# Tuning a nanobody against an archaeal farnesyl diphosphate synthase

A tryptophan sits on a helix of our target, the (2Z,6E)-farnesyl diphosphate synthase from Euryarchaeota, with greasy side chains and acidic residues nearby. The binder is a nanobody. Every structure here is computed, and every change in binding reflects a model's judgment of the interface rather than a measurement.

Target sequence: MIYRFYEKILLRDLRTLPEHVCFMITEQDMLDAPGNLALAAQWCRDLGIKSATFHISTADPARLERCLPRIREVASIARLTLHYRDEKEVSGEGMDVTVAIGKSGREEIAGCVRRMAEDGVDPESVDEDLLESYLTFKYEPDLVIKTGGDHLTDFLIWQSVYSELFFLDVNWALLRKVDFLRALRDFQSRARRFGK

Starting nanobody: QVQLQESGGGLVQAGSSLRLACAATGSTRIASLMGWYRQAPGKQRGMVAIIFIPGVAVYADSVKGRFTISRDNAKNTVYLQMNSLKPEDTATYYCHASFRRRVRGKRRTDKYWGQGTQVTVSS

Computed backbone of the complex, before any changes:
């Protein structure tokens, strides 16, 4: 009762939303609360956010194979792009939702350079524009909602050099809609101070 | 205003090592790309090595295995460790840095160059 009333107040006051939200969570977060990914995607869709990305940090993607069916449920409410190891699958329709398992910002950039070499690219022609043409993730997130420490913040490190990112910490297992709405309010307040 | 300050050049014998350093000052942003280029007399300026913000490097074939580029993002500084120097490595070495940002929603890349430091490798 109290949370739903407070949710209505927060929703009324939200006037500037991020276009692209990135959630950075750990393997343990996914295992502890596998349904929260689909819930967060639904909250983003219901608010009209243009796209959402979920990055799941893991040293071994195979540990998350049992979660893949839960991740794939997102396709019932959105257009899901799932990156798992070297594979990409796209399913569903609607809001763009990307789930990336086990990639880091450094590994993404290293992969781009490796693919350039495989394509026979002259090393002397490599620059930022060529790098961007090889990136798997071409989004520029406006808001990053994360759990855990500094190593999670470098997932989209290349893309973030263009953007003024806001990083907000959450407890994933305890995440409720009111907590997400408060995060969006905080984004709105900070964006107004840096926007123009 | 971003300024690049190079150091570490000099005259050495073939087989020797040198370490170049270049600090970018005048910005609170971290350079998206830093690198080293070189130009010998009568030649065009060519890439030696570049390094992207997370530490991923690309090398020209002529220096691969002998040169190592690295960066310190907290100091906005790039280094070039040059080992097993050859007379063919003789050139003016220029520091390069790129800064990317958004201006009124559009992507911008601002590129900066140092004044150059001479490396001379005698046979």
């Amino acid at each position: 009762m109290i949370y739903r009333f407070y949710e209505k107040i927060l929703l009324r006051d939200l006037r500037t939303l991020p276009e692209h939200v990135c959630f950075m969570i750990t393997e343990q977060d996914m295992l502890d609360a596998p349904g929260n990914l689909a819930l967060a995607a639904q909250w983003c869709r219901d608010l009209g956010i243009k796209s959402a990305t979920f990055h799941i940090s893991t040293a071994d993607p195979a540990r998350l194979e049992r979660c893949l069916p839960r991740i794939r449920e997102v396709a019932s409410i959105a257009r899901l792009t799932l990156h798992y190891r070297d594979e990409k699958e796209v399913s569903g329709e609607g809001m763009d939702v990307t789930v990336a398992i086990g990639k880091s910002g450094r590994e993404e950039i290293a992969g781009c350079v490796r693919r350039m070499a495989e394509d026979g690219v002259d090393p002397e022609s490599v620059d930022e524009d060529l790098l961007e043409s090889y990136l798997t993730f071409k989004y520029e997130p406006d808001l990053v909602i994360k759990t855990g420490g500094d190593h999670l913040t470098d997932f989209l490190i290349w893309q973030s050099v263009y953007s003024e990112l806001f990083f907000l910490d959450v407890n994933w297992a305890l995440l409720r809609k009111v907590d997400f709405l408060r995060a969006l309010r905080d984004f709105q307040s900070r964006a107004r101070r840096f926007g123009k | 205003q971003v300024q690049l300050q190079e150091s570490g050049g000099g005259l050495v014998q073939a087989g020797s090592s040198l370490r170049l350093a270049c600090a970018a000052t005048g910005s609170t942003r971290i350079a998206s790309l830093m690198g080293w280029y070189r130009q010998a007399p009568g030649k065009q300026r060519g890439m030696v090595a570049i390094i992207f913000i997370p530490g991923v490097a690309v090398y020209a074939d002529s220096v691969k295995g002998r040169f190592t580029i690295s960066r310190d993002n907290a100091k906005n500084t790039v280094y070039l460790q040059m080992n097993s120097l050859k007379p063919e490595d003789t050139a003016t070495y220029y520091c390069h840095a790129s800064f990317r940002r958004r201006v009124r929603g559009k992507r911008r890349t601002d590129k900066y160059w140092g004044q150059g430091t001479q490396v001379t490798v005698s046979s």

Numbering runs straight along each chain, with no antibody scheme. The nanobody's CDR1 and CDR2 meet the target's tryptophan, Trp158, and CDR2 also covers target Ile109, Val113 and Val126. CDR3 faces target Glu128, Glu132, Glu140 and Tyr162. Each candidate makes substitutions in the baseline, the best nanobody so far.

1. What's the binding outcome of S98N with R100E? A predicted reduction. In CDR3, Asn98 keeps the serine's hydrogen bond to target Glu128. Glu100, however, gives up the arginine's salt bridges to target Asp129 and Glu132 and puts a negative charge beside Glu128. Repulsion is the likely cost, and the baseline stays.

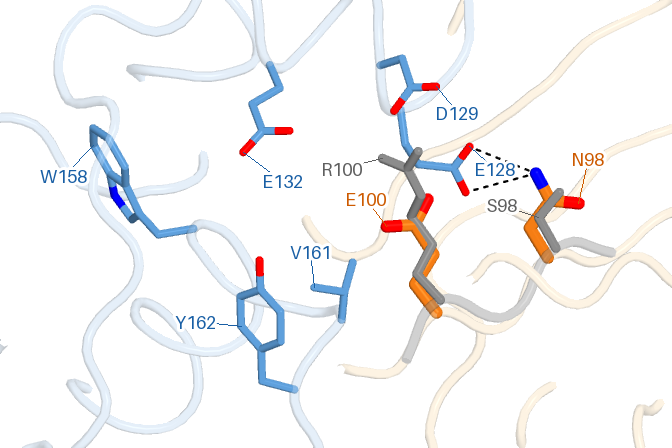
R100E and S98N near target Glu128, Asp129 and Glu132, with old side chains in gray, new ones in orange and target residues in blue. The close-ups each come from a single predicted structure, whose polar contacts are dashed; a bond that most other predictions lack is treated as absent in the text.

2. Would V58I, S98V, K106R and T109S count as affinity-maturing? No, they erode predicted affinity. The binder's Ile58 meets the same target residues as valine did, while its positions 106 and 109 hardly engage. Val98 still touches target Glu128 but cannot hydrogen-bond to it, and binder Phe52 loses target Val126 and Asp127. Either loss could matter.

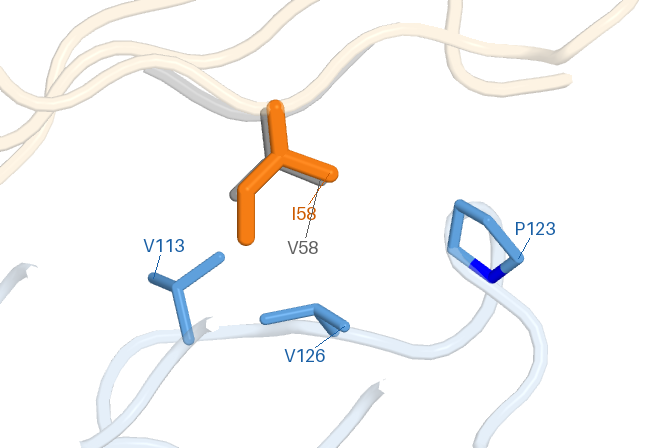
V58I beside target Val113, Pro123 and Val126.

3. What's the effect of F52Y with P54L on modelled binding? Strongly negative. In the baseline's CDR2, Phe52 nestles among target Ile109, Leu131 and Trp158, and Pro54 rests against Arg106 and Ile157. An added hydroxyl and a longer side chain may fit poorly there, but the candidate has no reliable docked structure to confirm this.

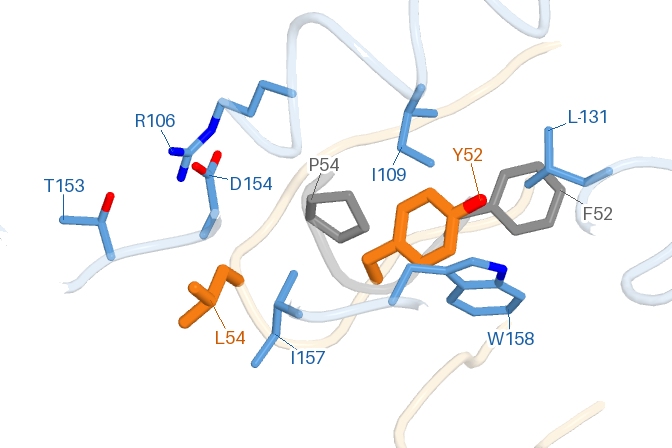
F52Y and P54L among target Arg106, Ile109, Leu131, Ile157 and Trp158.

4. How does binding fare with P54Y and R100H? It is predicted to fall. Tyr54 reaches target Gly105 and Asp154 but drops the backbone hydrogen bond to Arg106. His100 bonds to the backbone of target Trp158 but forfeits the arginine's salt bridges. The new contacts apparently fail to repay the old ones.

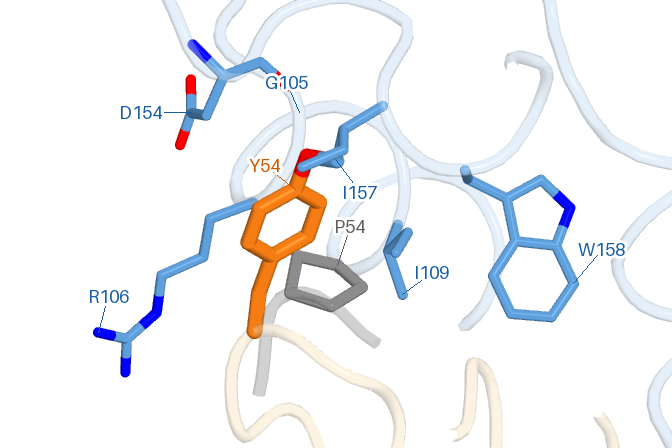
P54Y near target Gly105, Arg106, Asp154 and Ile157.

5. Do S32D, L33R, P54V and R101K mature affinity? Yes, in the prediction, and this becomes the baseline. In CDR1, Arg33 adds a salt bridge to target Glu128, which leucine only touched, and Asp32 stays against Trp158. Val54 preserves the backbone bond to target Arg106, and Lys101 remains peripheral. Binder Arg100 trades its bridge to target Asp129 for a hydrogen bond to Trp158's backbone. The new charge pair plausibly helps, though no substitution is tested alone.

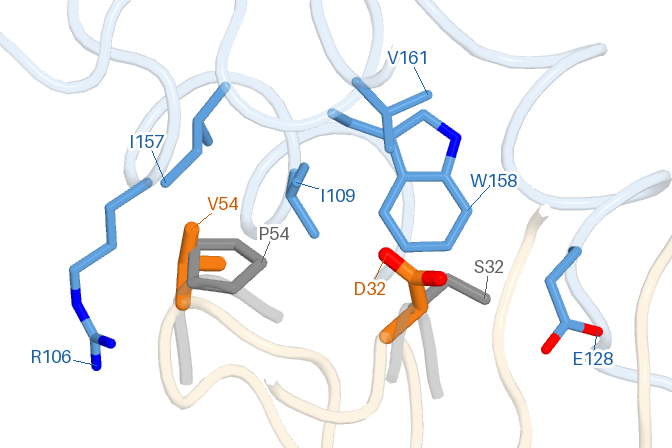
P54V and S32D with target Arg106, Ile109, Glu128 and Trp158.

6. What do D32L, R33K, F52V and V54D do to predicted binding? Something sharply negative, with no trustworthy complex emerging. Val52 removes the ring that lay against target Leu131 and Trp158, and Asp54 brings charge to a spot beside nonpolar Ile109. Both look costly, but the CDR1 substitutions, facing target Trp158 and Glu128, could contribute too.

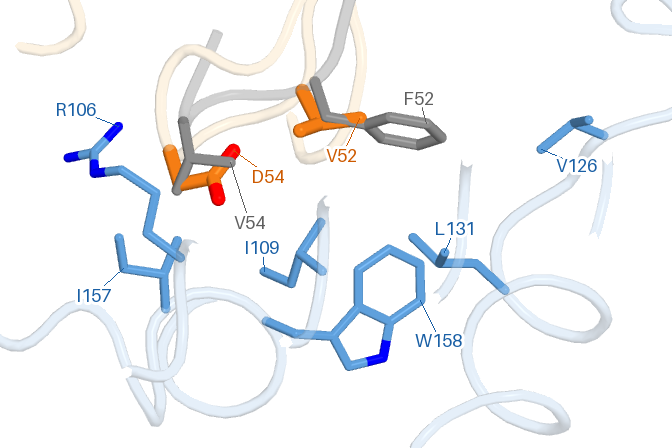
V54D and F52V near target Arg106, Ile109, Leu131 and Trp158.

7. What's the outcome of D32S with K106E? A large predicted reduction. Ser32 leaves target Trp158 and hydrogen-bonds to Glu128, while binder Ser98 loses its own bond to that glutamate and Arg100 loses its hold on Trp158. Binder position 106 makes no lasting contact either way, although reversing its charge near an acidic surface may also hurt.

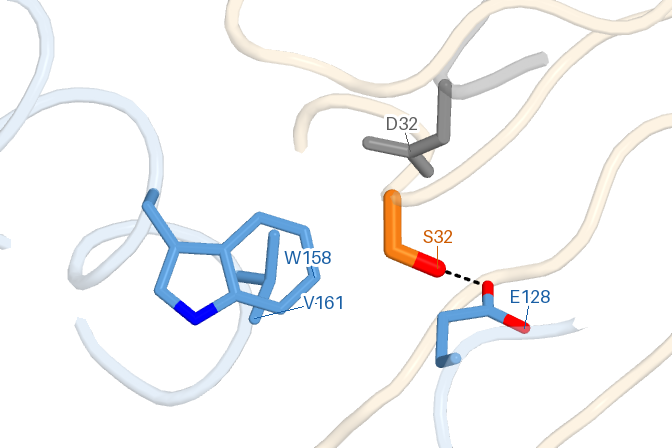
D32S with target Glu128, Trp158 and Val161.

8. Is V56M with R100M an affinity-maturing pair? No, predicted affinity drops steeply, and the model cannot place the nanobody with confidence. Val56 had fitted against target Ile109, Ala110 and Val113, where methionine may be too long. Met100 can reproduce neither the arginine's salt bridge to target Glu132 nor its side-chain hydrogen bonding.

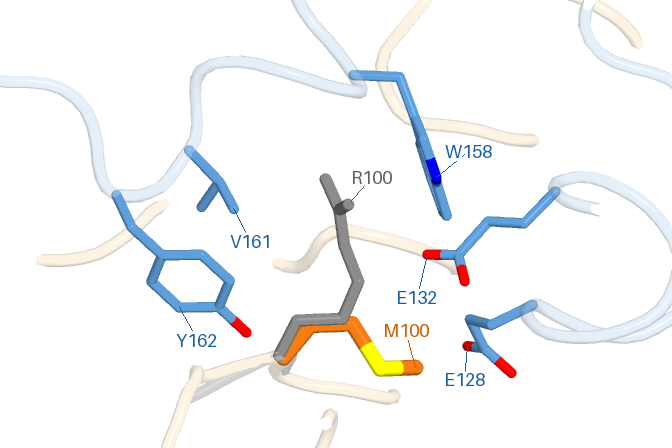
R100M laid onto the baseline's pose, near target Glu128, Glu132, Trp158 and Tyr162.

9. What's the effect of D32Y, I50L, V58T and R100K? Very negative in the model, which finds no convincing arrangement. Tyr32 adds bulk beside target Trp158, while Leu50 reshapes and Thr58 adds polarity to the surface covering target Val126. Lys100 keeps the charge but lacks arginine's broad hydrogen-bonding head. The blame cannot be divided.

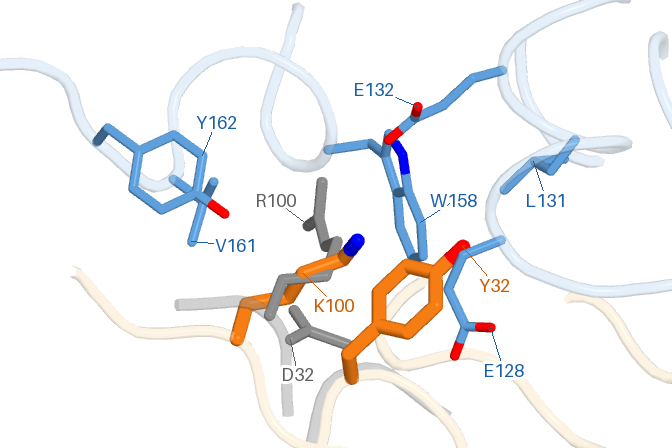
R100K and D32Y laid onto the baseline's pose, near target Glu128, Glu132 and Trp158.

10. What comes of R29W, V54L, V58L and K101W? A major reduction in predicted binding, again without a dependable complex. The tryptophans replace residues that only graze target Val161 and Tyr162. The leucines enlarge valines seated against target Ile109 and Val113, so crowding in CDR2 is one possible cause.

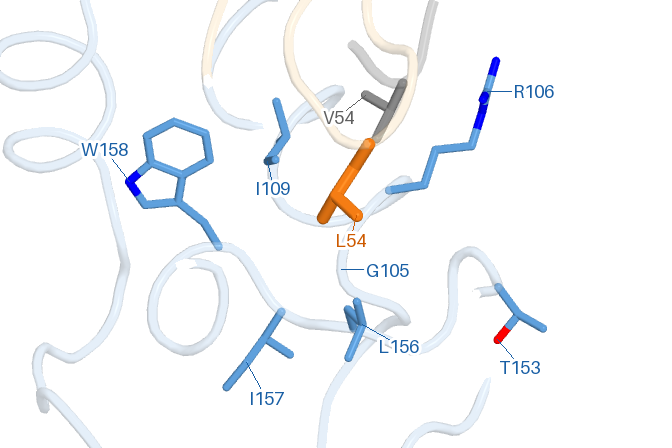
V54L near target Arg106, Ile109, Ile157 and Trp158.

11. Would I50S with R102Y mature affinity? No, it is expected to erode it. Ser50 loses the isoleucine's contact with target Val126. Tyr102 exchanges a salt bridge to target Glu140 for contact with Tyr162 and a backbone hydrogen bond. That seems too little for the nonpolar contact and charge pair surrendered.

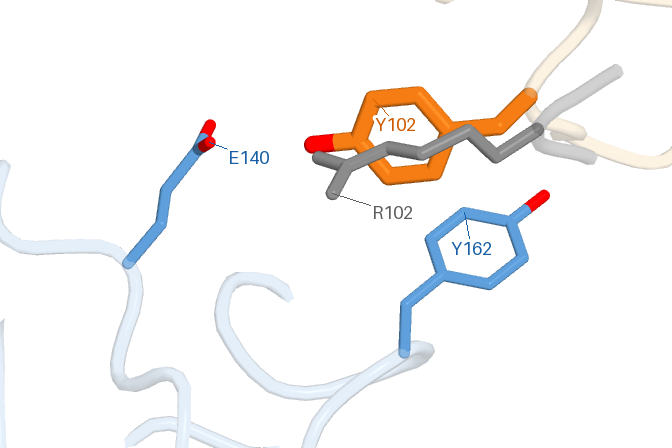
R102Y beside target Glu140 and Tyr162.

12. How do D32S, R33L, K101S and R107K affect predicted binding? Negatively. Leu33 gives up the salt bridge to target Glu128. Ser32 again turns from target Trp158 toward Glu128, and binder Arg100 again loses Trp158. Ser101 only brushes the target, and Lys107 keeps both of the arginine's salt bridges, so suspicion falls on CDR1.

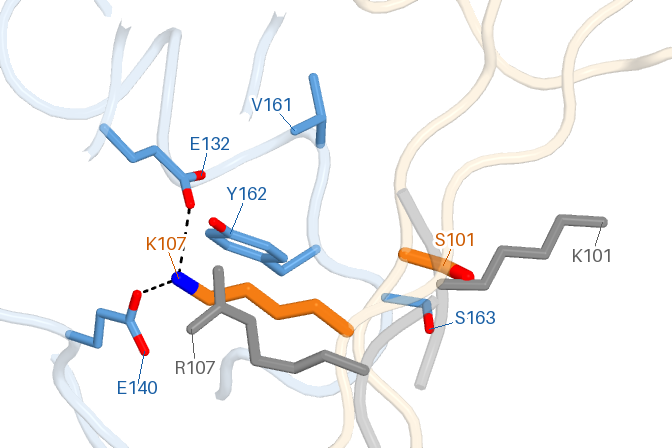
R107K and K101S near target Glu132, Glu140, Val161 and Tyr162.

13. What's the binding outcome of G55D with R107K? A predicted improvement, and both carry forward. Lys107 retains the bridge to target Glu140 but loses Glu132 and Tyr162. Binder Arg100 gains a backbone bond to target Tyr162, while Val54 loses its bond to Arg106. Asp55 only skims that target arginine and may complement its charge, but the contacts don't clearly explain the gain.

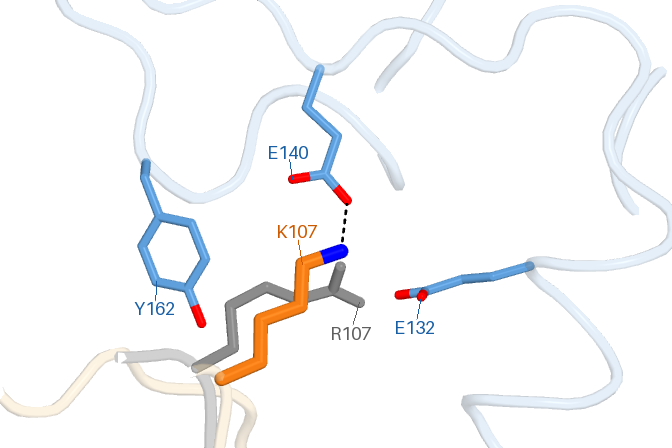
R107K near target Glu132, Glu140 and Tyr162.

14. Are R33I and T109V affinity-maturing? Yes, by prediction, and they join the baseline. Ile33 sacrifices the salt bridge but lies against target Asp127, Glu128 and Trp158. The binder's Val109 settles onto Glu128, which threonine scarcely reached, and its Phe52 shifts from target Val126 and Trp158 to Val113. Closer nonpolar contact seems to outweigh the lost charge pair.

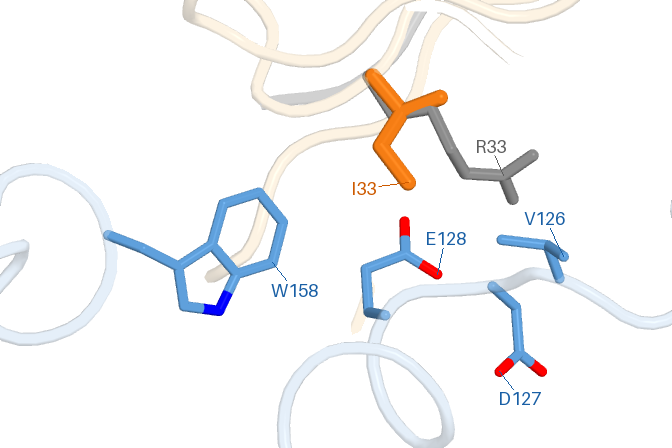
R33I among target Val126, Asp127, Glu128 and Trp158.

15. What's the effect of I50G, I53T, Y59H and K107D? Strongly negative for predicted binding, with no credible docking. Gly50 removes the side chain touching target Val126, Thr53 adds polarity beside Ile157, and His59 alters a marginal contact with Pro123. Asp107 puts an acid where lysine paired with target Glu140, probably inviting repulsion.

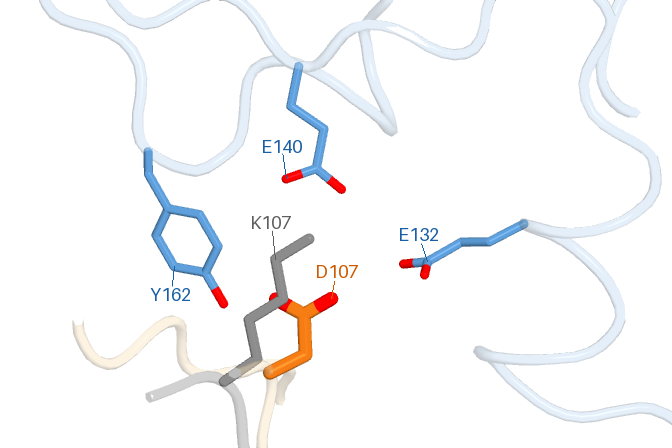
K107D laid onto the baseline's pose, near target Glu132, Glu140 and Tyr162.

The best design is candidate 14, which has a confidently modelled interface and is predicted to bind far better than the start. It carries S32D, L33I, P54V, G55D, R101K, R107K and T109V.

Final nanobody: QVQLQESGGGLVQAGSSLRLACAATGSTRIADIMGWYRQAPGKQRGMVAIIFIVDVAVYADSVKGRFTISRDNAKNTVYLQMNSLKPEDTATYYCHASFRKRVRGKKRVDKYWGQGTQVTVSS

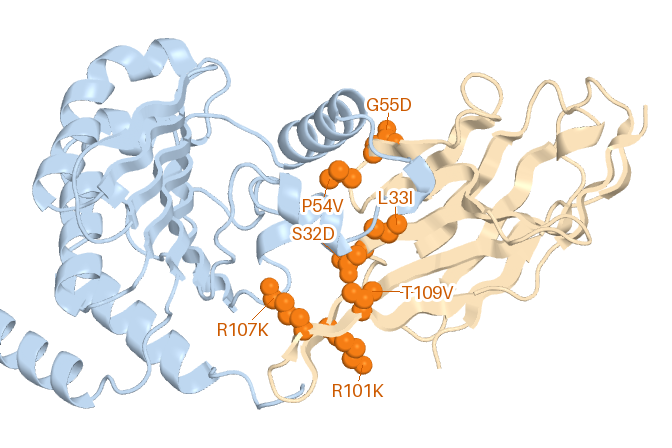
The final complex, with the target in pale blue, the nanobody in pale orange and side chains that differ from the start as orange spheres.

So what does this target want? Substitutions were always tested in groups, so these preferences are inferences. The predictions favor a nonpolar CDR2, with binder Ile50, Phe52 and Ile53 and compact valines at 54, 56 and 58 covering target Ile109, Val113, Val126, Leu131 and Ile157. Binder Asp55 sits alongside, ending up with a backbone hydrogen bond to target Arg106. In CDR1, they favor Asp32 and Ile33 against target Trp158.

In CDR3, the predictions favor Ser98 hydrogen-bonding to target Glu128, with binder Val109 beside it. They also favor Arg100 linking target Glu132 to Trp158, and a positive residue at 107 for target Glu140. They argue against replacing binder Arg100, placing acids opposite the target's glutamates, enlarging the CDR2 valines, or stripping nonpolar bulk from binder positions 50 and 52.